# Recognition of an acidic helical surface by a nanobody

The nanobody covered a largely helical face of a plasmid stabilization protein from the Chryseobacterium group, where aromatic and aliphatic side chains lay among many glutamates. All structures and binding outcomes described here were computed predictions, and none was measured.

Target sequence: MYIFWTNRAKSDLEILEDFLIENWGFDVLEDFYEILERKISLLENGNLIHQKYEDTEFHKLLVTKHNSIIYEISGNQINLLNMINNFRNPDSNYNLITEK

Starting nanobody: EVQLVESGGGLVQPGGSLRLSCAASGFTSSDLLMSWVRQAPGKGLEWVATISLGDASKYYVDSVKGRFTISRDNAKKSLYLQMNSLRAEDTAVYYCARLLGLRAVRTGEVDIAHRGQGTLVTVSS

Numbering ran sequentially along each chain, without an antibody scheme. The binder's first loop, CDR1, reached from the target's strand at Ile3 and Trp5 across to Tyr33, Leu36, Glu37 and Glu44. CDR2 lay mainly along the target helix bearing Lys10, Leu13, Glu14 and Glu17, while CDR3 covered target Phe26, Leu29, Glu30, Tyr33 and Glu34. Each step introduced mutations into the incumbent, the best binder up to that point.

## 1. Binder Leu53 and Leu102

The variant with leucine 53 to histidine and leucine 102 to aspartate greatly underperformed the starting design in predicted binding. No reliable complex emerged. Leu53 had rested against target Trp5, Lys10 and Leu13, and Leu102 against target Phe26, Leu29, Glu30 and Tyr33. Both mutations put polar groups on largely nonpolar patches, and Glu30 may also have repelled the aspartate.

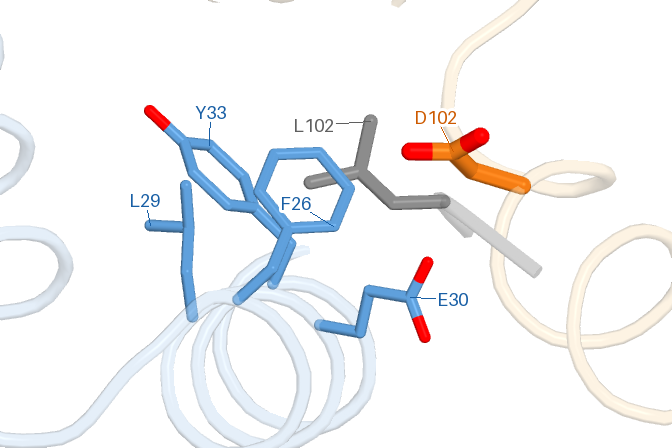
Leucine 102 (gray) to aspartate (orange), with target Phe26, Leu29, Glu30 and Tyr33 in blue. Only one of the repeated predictions is pictured each time, with dashes for its possible hydrogen bonds; the discussion ignores those that don't recur across predictions.

## 2. Binder Leu33 and Arg103

Given leucine 33 to phenylalanine and arginine 103 to leucine, predicted binding dropped. The binder's placement became uncertain. Leu33 had lain against target Tyr33, and Arg103 had formed a salt bridge with target Glu34. Leucine could not preserve that charge pair, although crowding by the new ring was another possible cause.

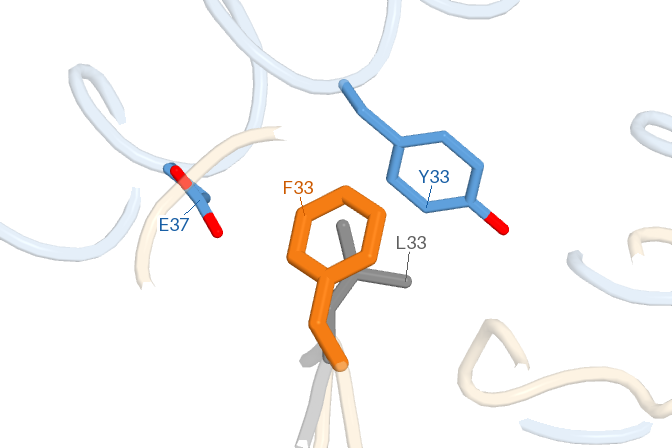
Leucine 33 to phenylalanine, beside target Tyr33 and Glu37.

## 3. Binder Gly54 and Leu100

With glycine 54 to threonine and leucine 100 to histidine, predicted affinity rose, and the variant became the incumbent. Glycine had only grazed target Glu14, whereas threonine settled against it. Histidine, like the leucine before it, merely brushed target Glu37. Added packing at position 54 was the more visible explanation, but neither mutation was tested alone.

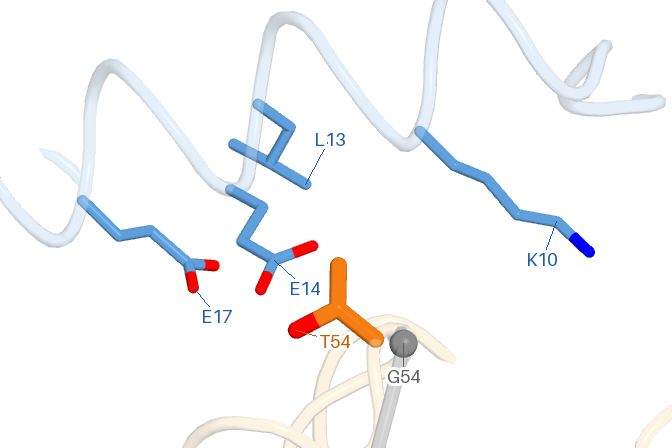
Glycine 54 to threonine, near target Lys10, Leu13, Glu14 and Glu17.

## 4. Binder Leu33 and Arg106

For leucine 33 to tyrosine and arginine 106 to tyrosine, the predicted consequence was a large loss of binding. No dependable arrangement was found. Arg106 had both leaned on target Phe26 and paired with target Glu30, and tyrosine offered surface without charge. A ring at binder position 33 may again have fitted poorly against target Tyr33.

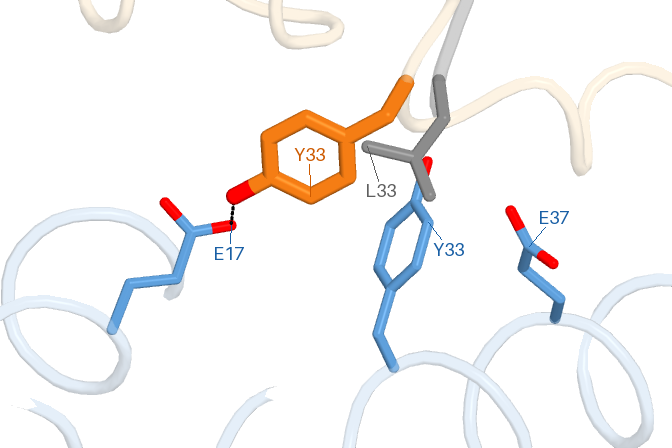
Leucine 33 to tyrosine, with target Glu17, Tyr33 and Glu37.

## 5. Binder Thr28 and Arg106

The variant combining threonine 28 to serine and arginine 106 to glutamine was predicted to perform far worse than the incumbent. It could not be placed with confidence. Thr28 had only skimmed target Tyr2 and Glu44, so the likelier cause was that neutral glutamine could not replace the salt bridge to target Glu30.

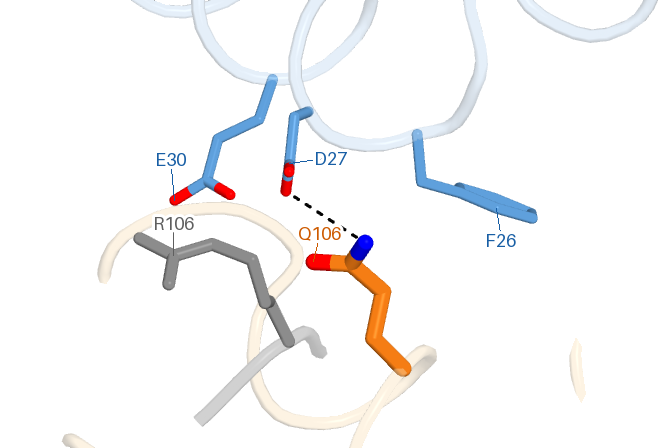
Arginine 106 to glutamine, near target Phe26, Asp27 and Glu30.

## 6. Binder Thr28 and Gly101

This step paired threonine 28 to leucine with glycine 101 to tyrosine. Computed affinity was sharply lowered, and the complex was poorly defined. Thr28 had been marginal to the interface, but the backbone of Gly101 had hydrogen-bonded to target Glu37. A bulky side chain may have prevented that close approach.

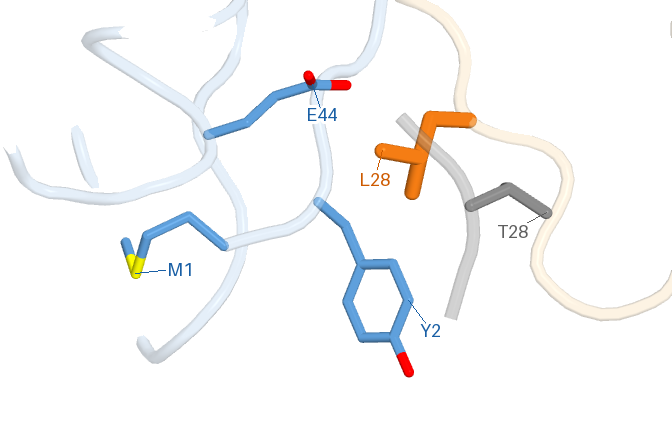
Threonine 28 to leucine, overlaid on the earlier pose, with target Met1, Tyr2 and Glu44.

## 7. Binder Asp55 and Leu102

The variant with aspartate 55 to glycine and leucine 102 to isoleucine outperformed the incumbent in predicted binding and replaced it. Neither residue at position 55 made a lasting contact. Isoleucine retained the packing with target Phe26, Leu29, Glu30 and Tyr33, while binder Arg103 gained contact with Glu30. Shedding a negative charge near an acidic target may have helped, as may altered loop geometry.

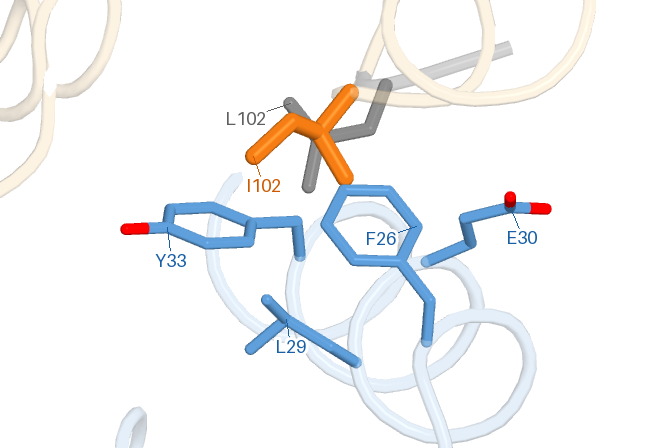
Leucine 102 to isoleucine, among target Phe26, Leu29, Glu30 and Tyr33.

## 8. Binder Thr54 and Val105

Given threonine 54 to tryptophan and valine 105 to phenylalanine, modelled binding dropped steeply. No convincing pose remained. In the incumbent, Thr54 had sat against target Lys10 and Val105 against target Phe26. Either site may have lacked room for a large aromatic ring.

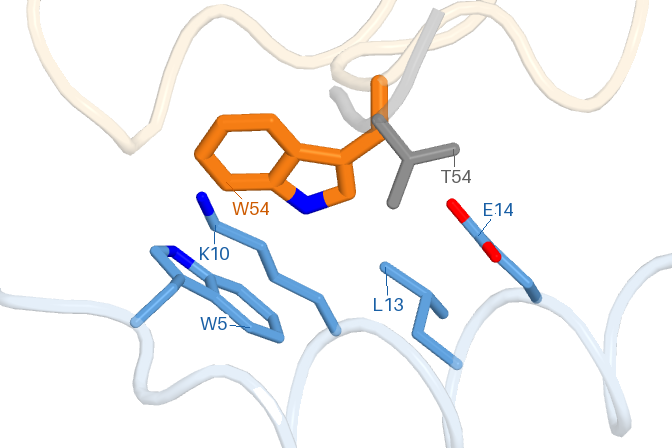
Threonine 54 to tryptophan, near target Trp5, Lys10, Leu13 and Glu14.

## 9. Binder Thr28 and Gly101

With threonine 28 to phenylalanine and glycine 101 to arginine, predicted affinity fell a long way. The binder's position was unresolved. Phenylalanine lacked the hydroxyl through which Thr28 had by then hydrogen-bonded to target Glu44. Arginine suited the local charge, but its bulk may have disrupted the backbone bond to target Glu37.

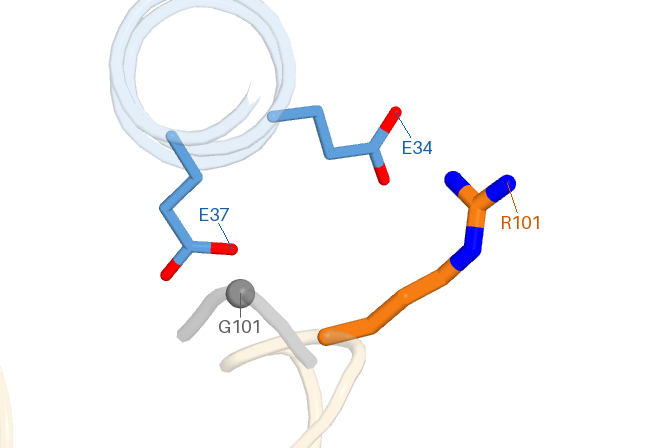
Glycine 101 to arginine, superimposed on the earlier pose, with target Glu34 and Glu37.

## 10. Binder Tyr59 and Arg103

Tyrosine 59 to valine and arginine 103 to aspartate brought a large predicted loss in complex formation. The variant had no trustworthy orientation. Arg103 had made salt bridges with target Glu30 and Glu34, so aspartate probably turned attraction into repulsion. Valine may also have been too short to reach target Phe26 as Tyr59 had.

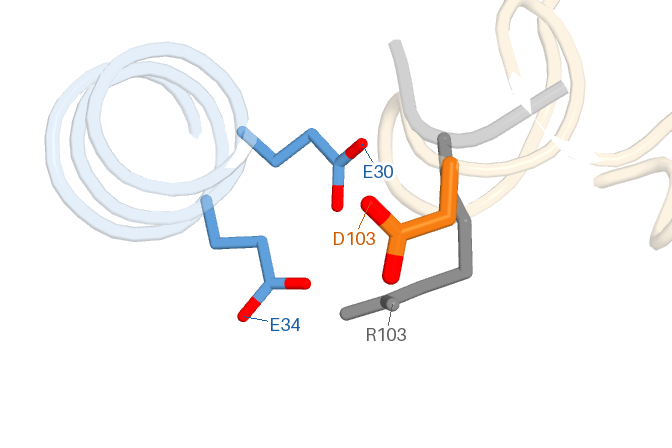
Arginine 103 to aspartate, overlaid on the earlier pose, with target Glu30 and Glu34.

## 11. Binder Ser29 and Arg106

The variant carrying serine 29 to threonine and arginine 106 to tyrosine performed far worse than the incumbent in the predictions. Its docking was uncertain. Ser29 had held no persistent contact in this incumbent, which again cast suspicion on losing Arg106, with its packing against target Phe26 and salt bridge to target Glu30.

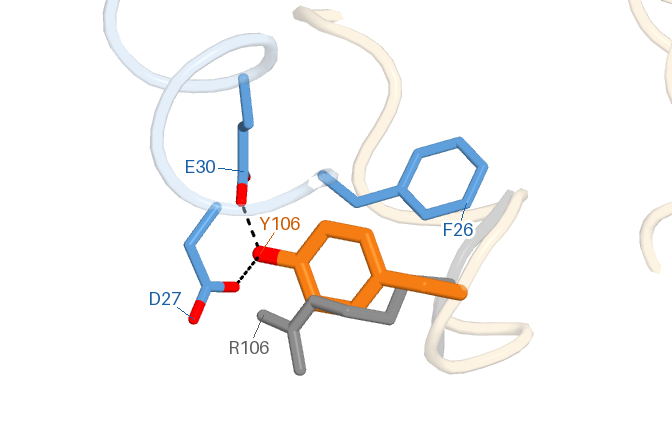
Arginine 106 to tyrosine, beside target Phe26, Asp27 and Glu30.

## 12. Binder Ser29 and Leu53

Next came serine 29 to valine and leucine 53 to phenylalanine. Expected affinity was greatly lowered, with no well-defined complex. Ser29 had no steady contact to lose. Phenylalanine preserved the nonpolar character of Leu53, suggesting that the target patch of Trp5, Lys10 and Leu13 also selected for shape.

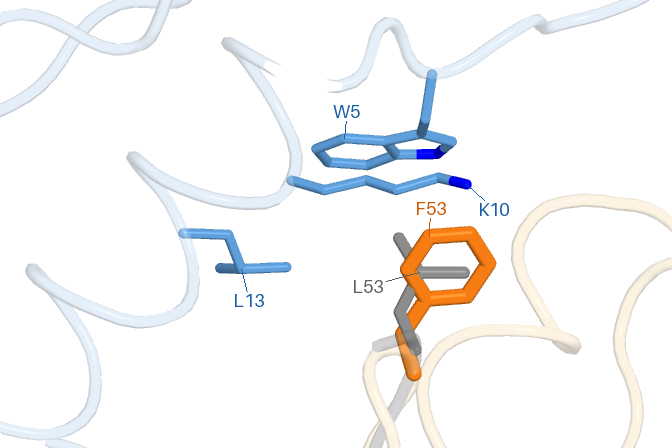
Leucine 53 to phenylalanine, with target Trp5, Lys10 and Leu13.

## 13. Binder Ser29 and Ser52

The variant with serine 29 to valine and serine 52 to tyrosine fell far short of the incumbent in predicted binding. No secure placement was obtained. Ser52 had lightly touched target Glu17, and tyrosine may have overfilled that space. However, the valine was shared with the preceding step and could have contributed to both losses.

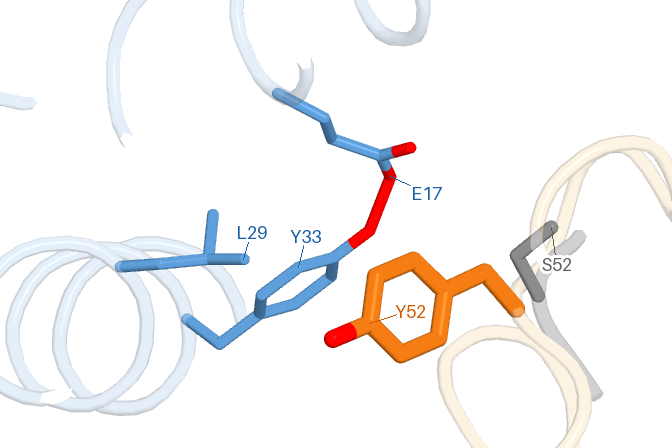
Serine 52 to tyrosine, near target Glu17, Leu29 and Tyr33.

## 14. Binder Ser30 and Arg106

Given serine 30 to phenylalanine and arginine 106 to lysine, computed binding dropped sharply. Position 30 made no consistent contact before or after. Lysine stayed against target Phe26 but paired with target Asp27 instead of Glu30, and binder Ile102 lost its hold on target Leu29. Positive charge alone apparently did not reproduce the reach and flat guanidinium group of arginine.

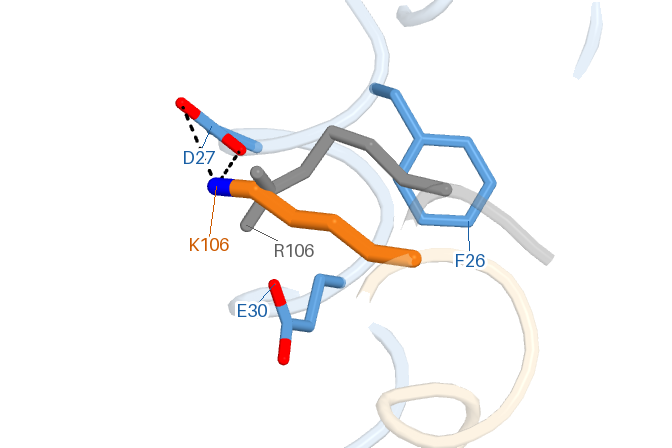
Arginine 106 to lysine, with target Phe26, Asp27 and Glu30.

## 15. Binder Ala56 and Ser57

With alanine 56 to arginine and serine 57 to valine, predicted affinity rose, and both mutations were carried forward. Alanine had met only target Glu14, whereas arginine extended along Glu14, Glu17 and Asp18, forming a salt bridge with the last. Valine packed against target Glu17 and Leu29, where serine had scarcely reached Glu17.

Binder Ser52 and Thr54 gained hydrogen bonds to target Glu17, and Thr54 exchanged target Lys10 for Leu13. The closer CDR2 fit seemingly outweighed packing lost by binder Ile102 at target Tyr33 and by binder Arg103 at target Glu30.

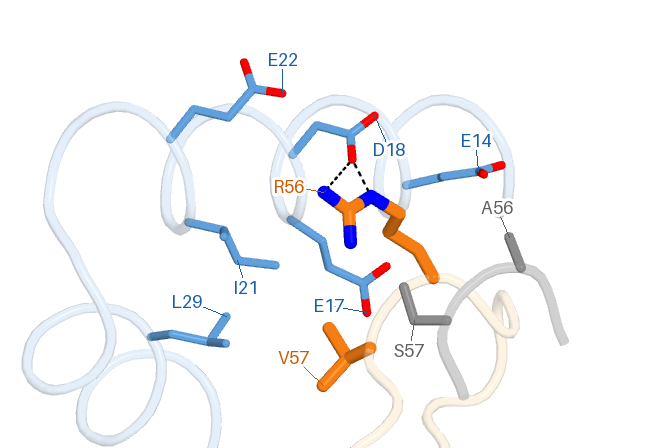
Alanine 56 to arginine and serine 57 to valine, with target Glu14, Glu17, Asp18 and Leu29.

## 16. Binder Leu32 and Arg56

For leucine 32 to tyrosine and arginine 56 to histidine, the computed result was a large loss of binding. Tyrosine kept none of leucine's packing with target Trp5, Leu36 and Glu37, while histidine gave up the bridge to target Asp18 and only grazed Glu14. The binder shifted, its Ser52 and Thr54 losing their bonds to target Glu17. New hydrogen bonds from binder Ser30 and Asp31 to target Lys10 and Trp5, respectively, evidently did not compensate.

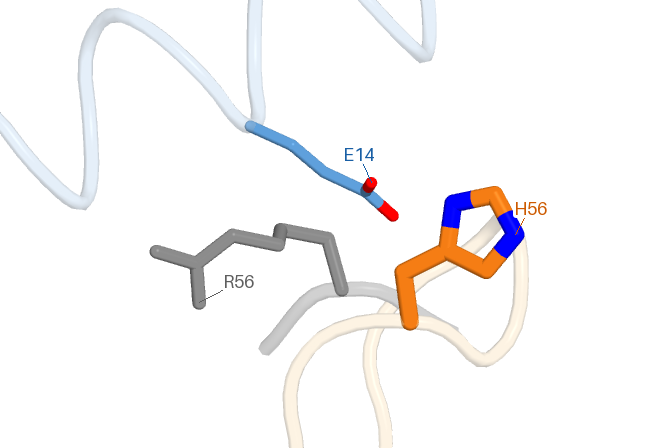
Arginine 56 to histidine near target Glu14, with the old binder overlaid on the new pose.

## 17. Binder Thr28 and Ile102

The variant with threonine 28 to asparagine and isoleucine 102 to phenylalanine was predicted to perform far worse than the incumbent. Position 28 remained peripheral. Phenylalanine kept target Phe26 and Glu30 but lost Leu29, which also parted from binder Tyr59. The ring may have been too broad to seat as isoleucine had.

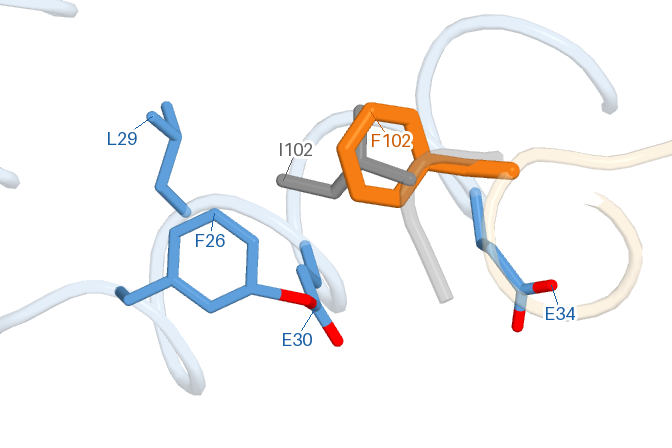
Isoleucine 102 to phenylalanine, among target Phe26, Leu29, Glu30 and Glu34.

## 18. Binder Thr28 and Thr54

This step combined threonine 28 to methionine with threonine 54 to histidine. Modelled affinity was greatly lowered. Methionine lost a faint contact with target Tyr2. Histidine still hydrogen-bonded to target Glu17 but no longer packed against it or Leu13. Binder Ser52 lost its bond to Glu17, and binder Arg56 its packing along Glu17 and Asp18. Despite gains elsewhere, including a salt bridge from Arg56 to target Glu14, the ring probably disturbed the CDR2 fit.

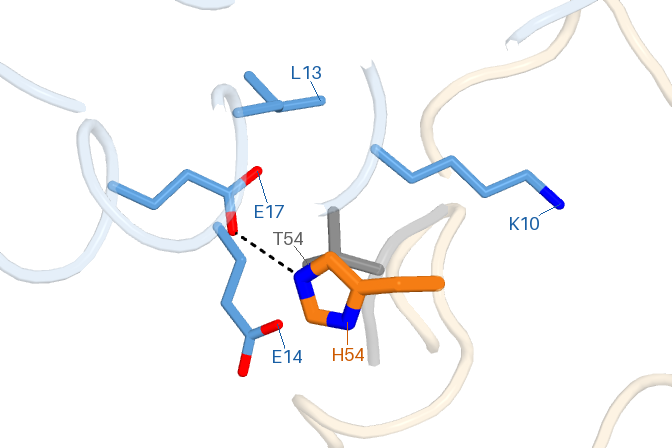
Threonine 54 to histidine, near target Lys10, Leu13, Glu14 and Glu17.

## 19. Binder Ser29 and Gly101

The variant with serine 29 to arginine and glycine 101 to alanine greatly underperformed the incumbent in predicted binding. Position 29 traded a hydrogen bond to the backbone of target Ile3 for a salt bridge with target Glu44. Position 101 lost its backbone bond to target Glu37, and binder Tyr59 and Ile102 both left target Leu29. Even a methyl group may have been enough to displace CDR3.

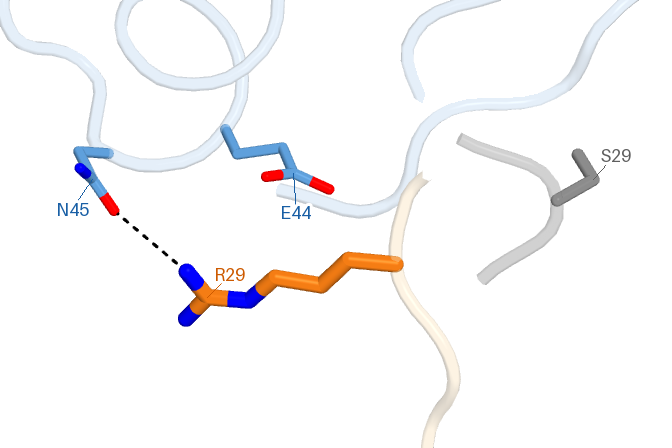
Serine 29 to arginine near target Glu44 and Asn45, with the old binder superimposed on the new pose.

## What the target favored

The best design came from step 15 and was predicted to bind far better than the start. It carried glycine 54 to threonine, aspartate 55 to glycine, alanine 56 to arginine, serine 57 to valine, leucine 100 to histidine and leucine 102 to isoleucine.

Final nanobody: EVQLVESGGGLVQPGGSLRLSCAASGFTSSDLLMSWVRQAPGKGLEWVATISLTGRVKYYVDSVKGRFTISRDNAKKSLYLQMNSLRAEDTAVYYCARLHGIRAVRTGEVDIAHRGQGTLVTVSS

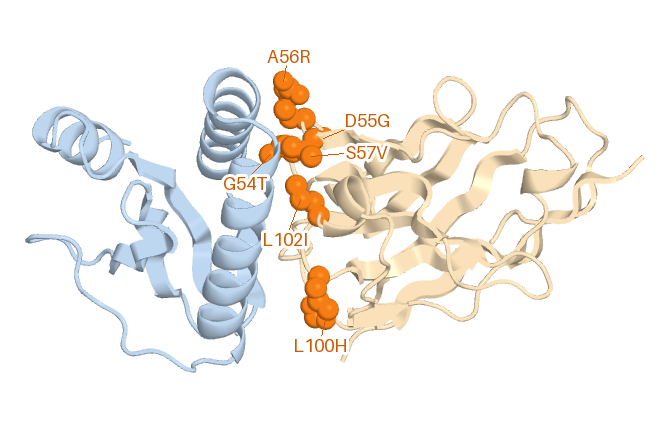
The final complex, with the target pale blue, the binder pale orange and side chains changed from the start as orange spheres.

The predictions favored aliphatic side chains over the target's nonpolar patches: binder Leu32 and Leu53 at target Trp5, binder Leu33 at target Tyr33, and binder Val57, Ile102 and Val105, joined by the aromatic Tyr59, around target Phe26 and Leu29. They favored arginines at binder positions 56, 103 and 106, facing target Asp18, Glu34 and Glu30. Small residues supplied the close hydrogen bonds, from binder Ser52 and Thr54 to target Glu17 and from the Gly101 backbone to target Glu37.

Because mutations came in pairs, each positional preference remained an inference. Within that limit, the predictions argued against rings at binder positions 32, 33, 52, 53, 54 and 102, any side chain at 101, acidic residues at 102 or 103, and replacement of the interface arginines, even by lysine at 106.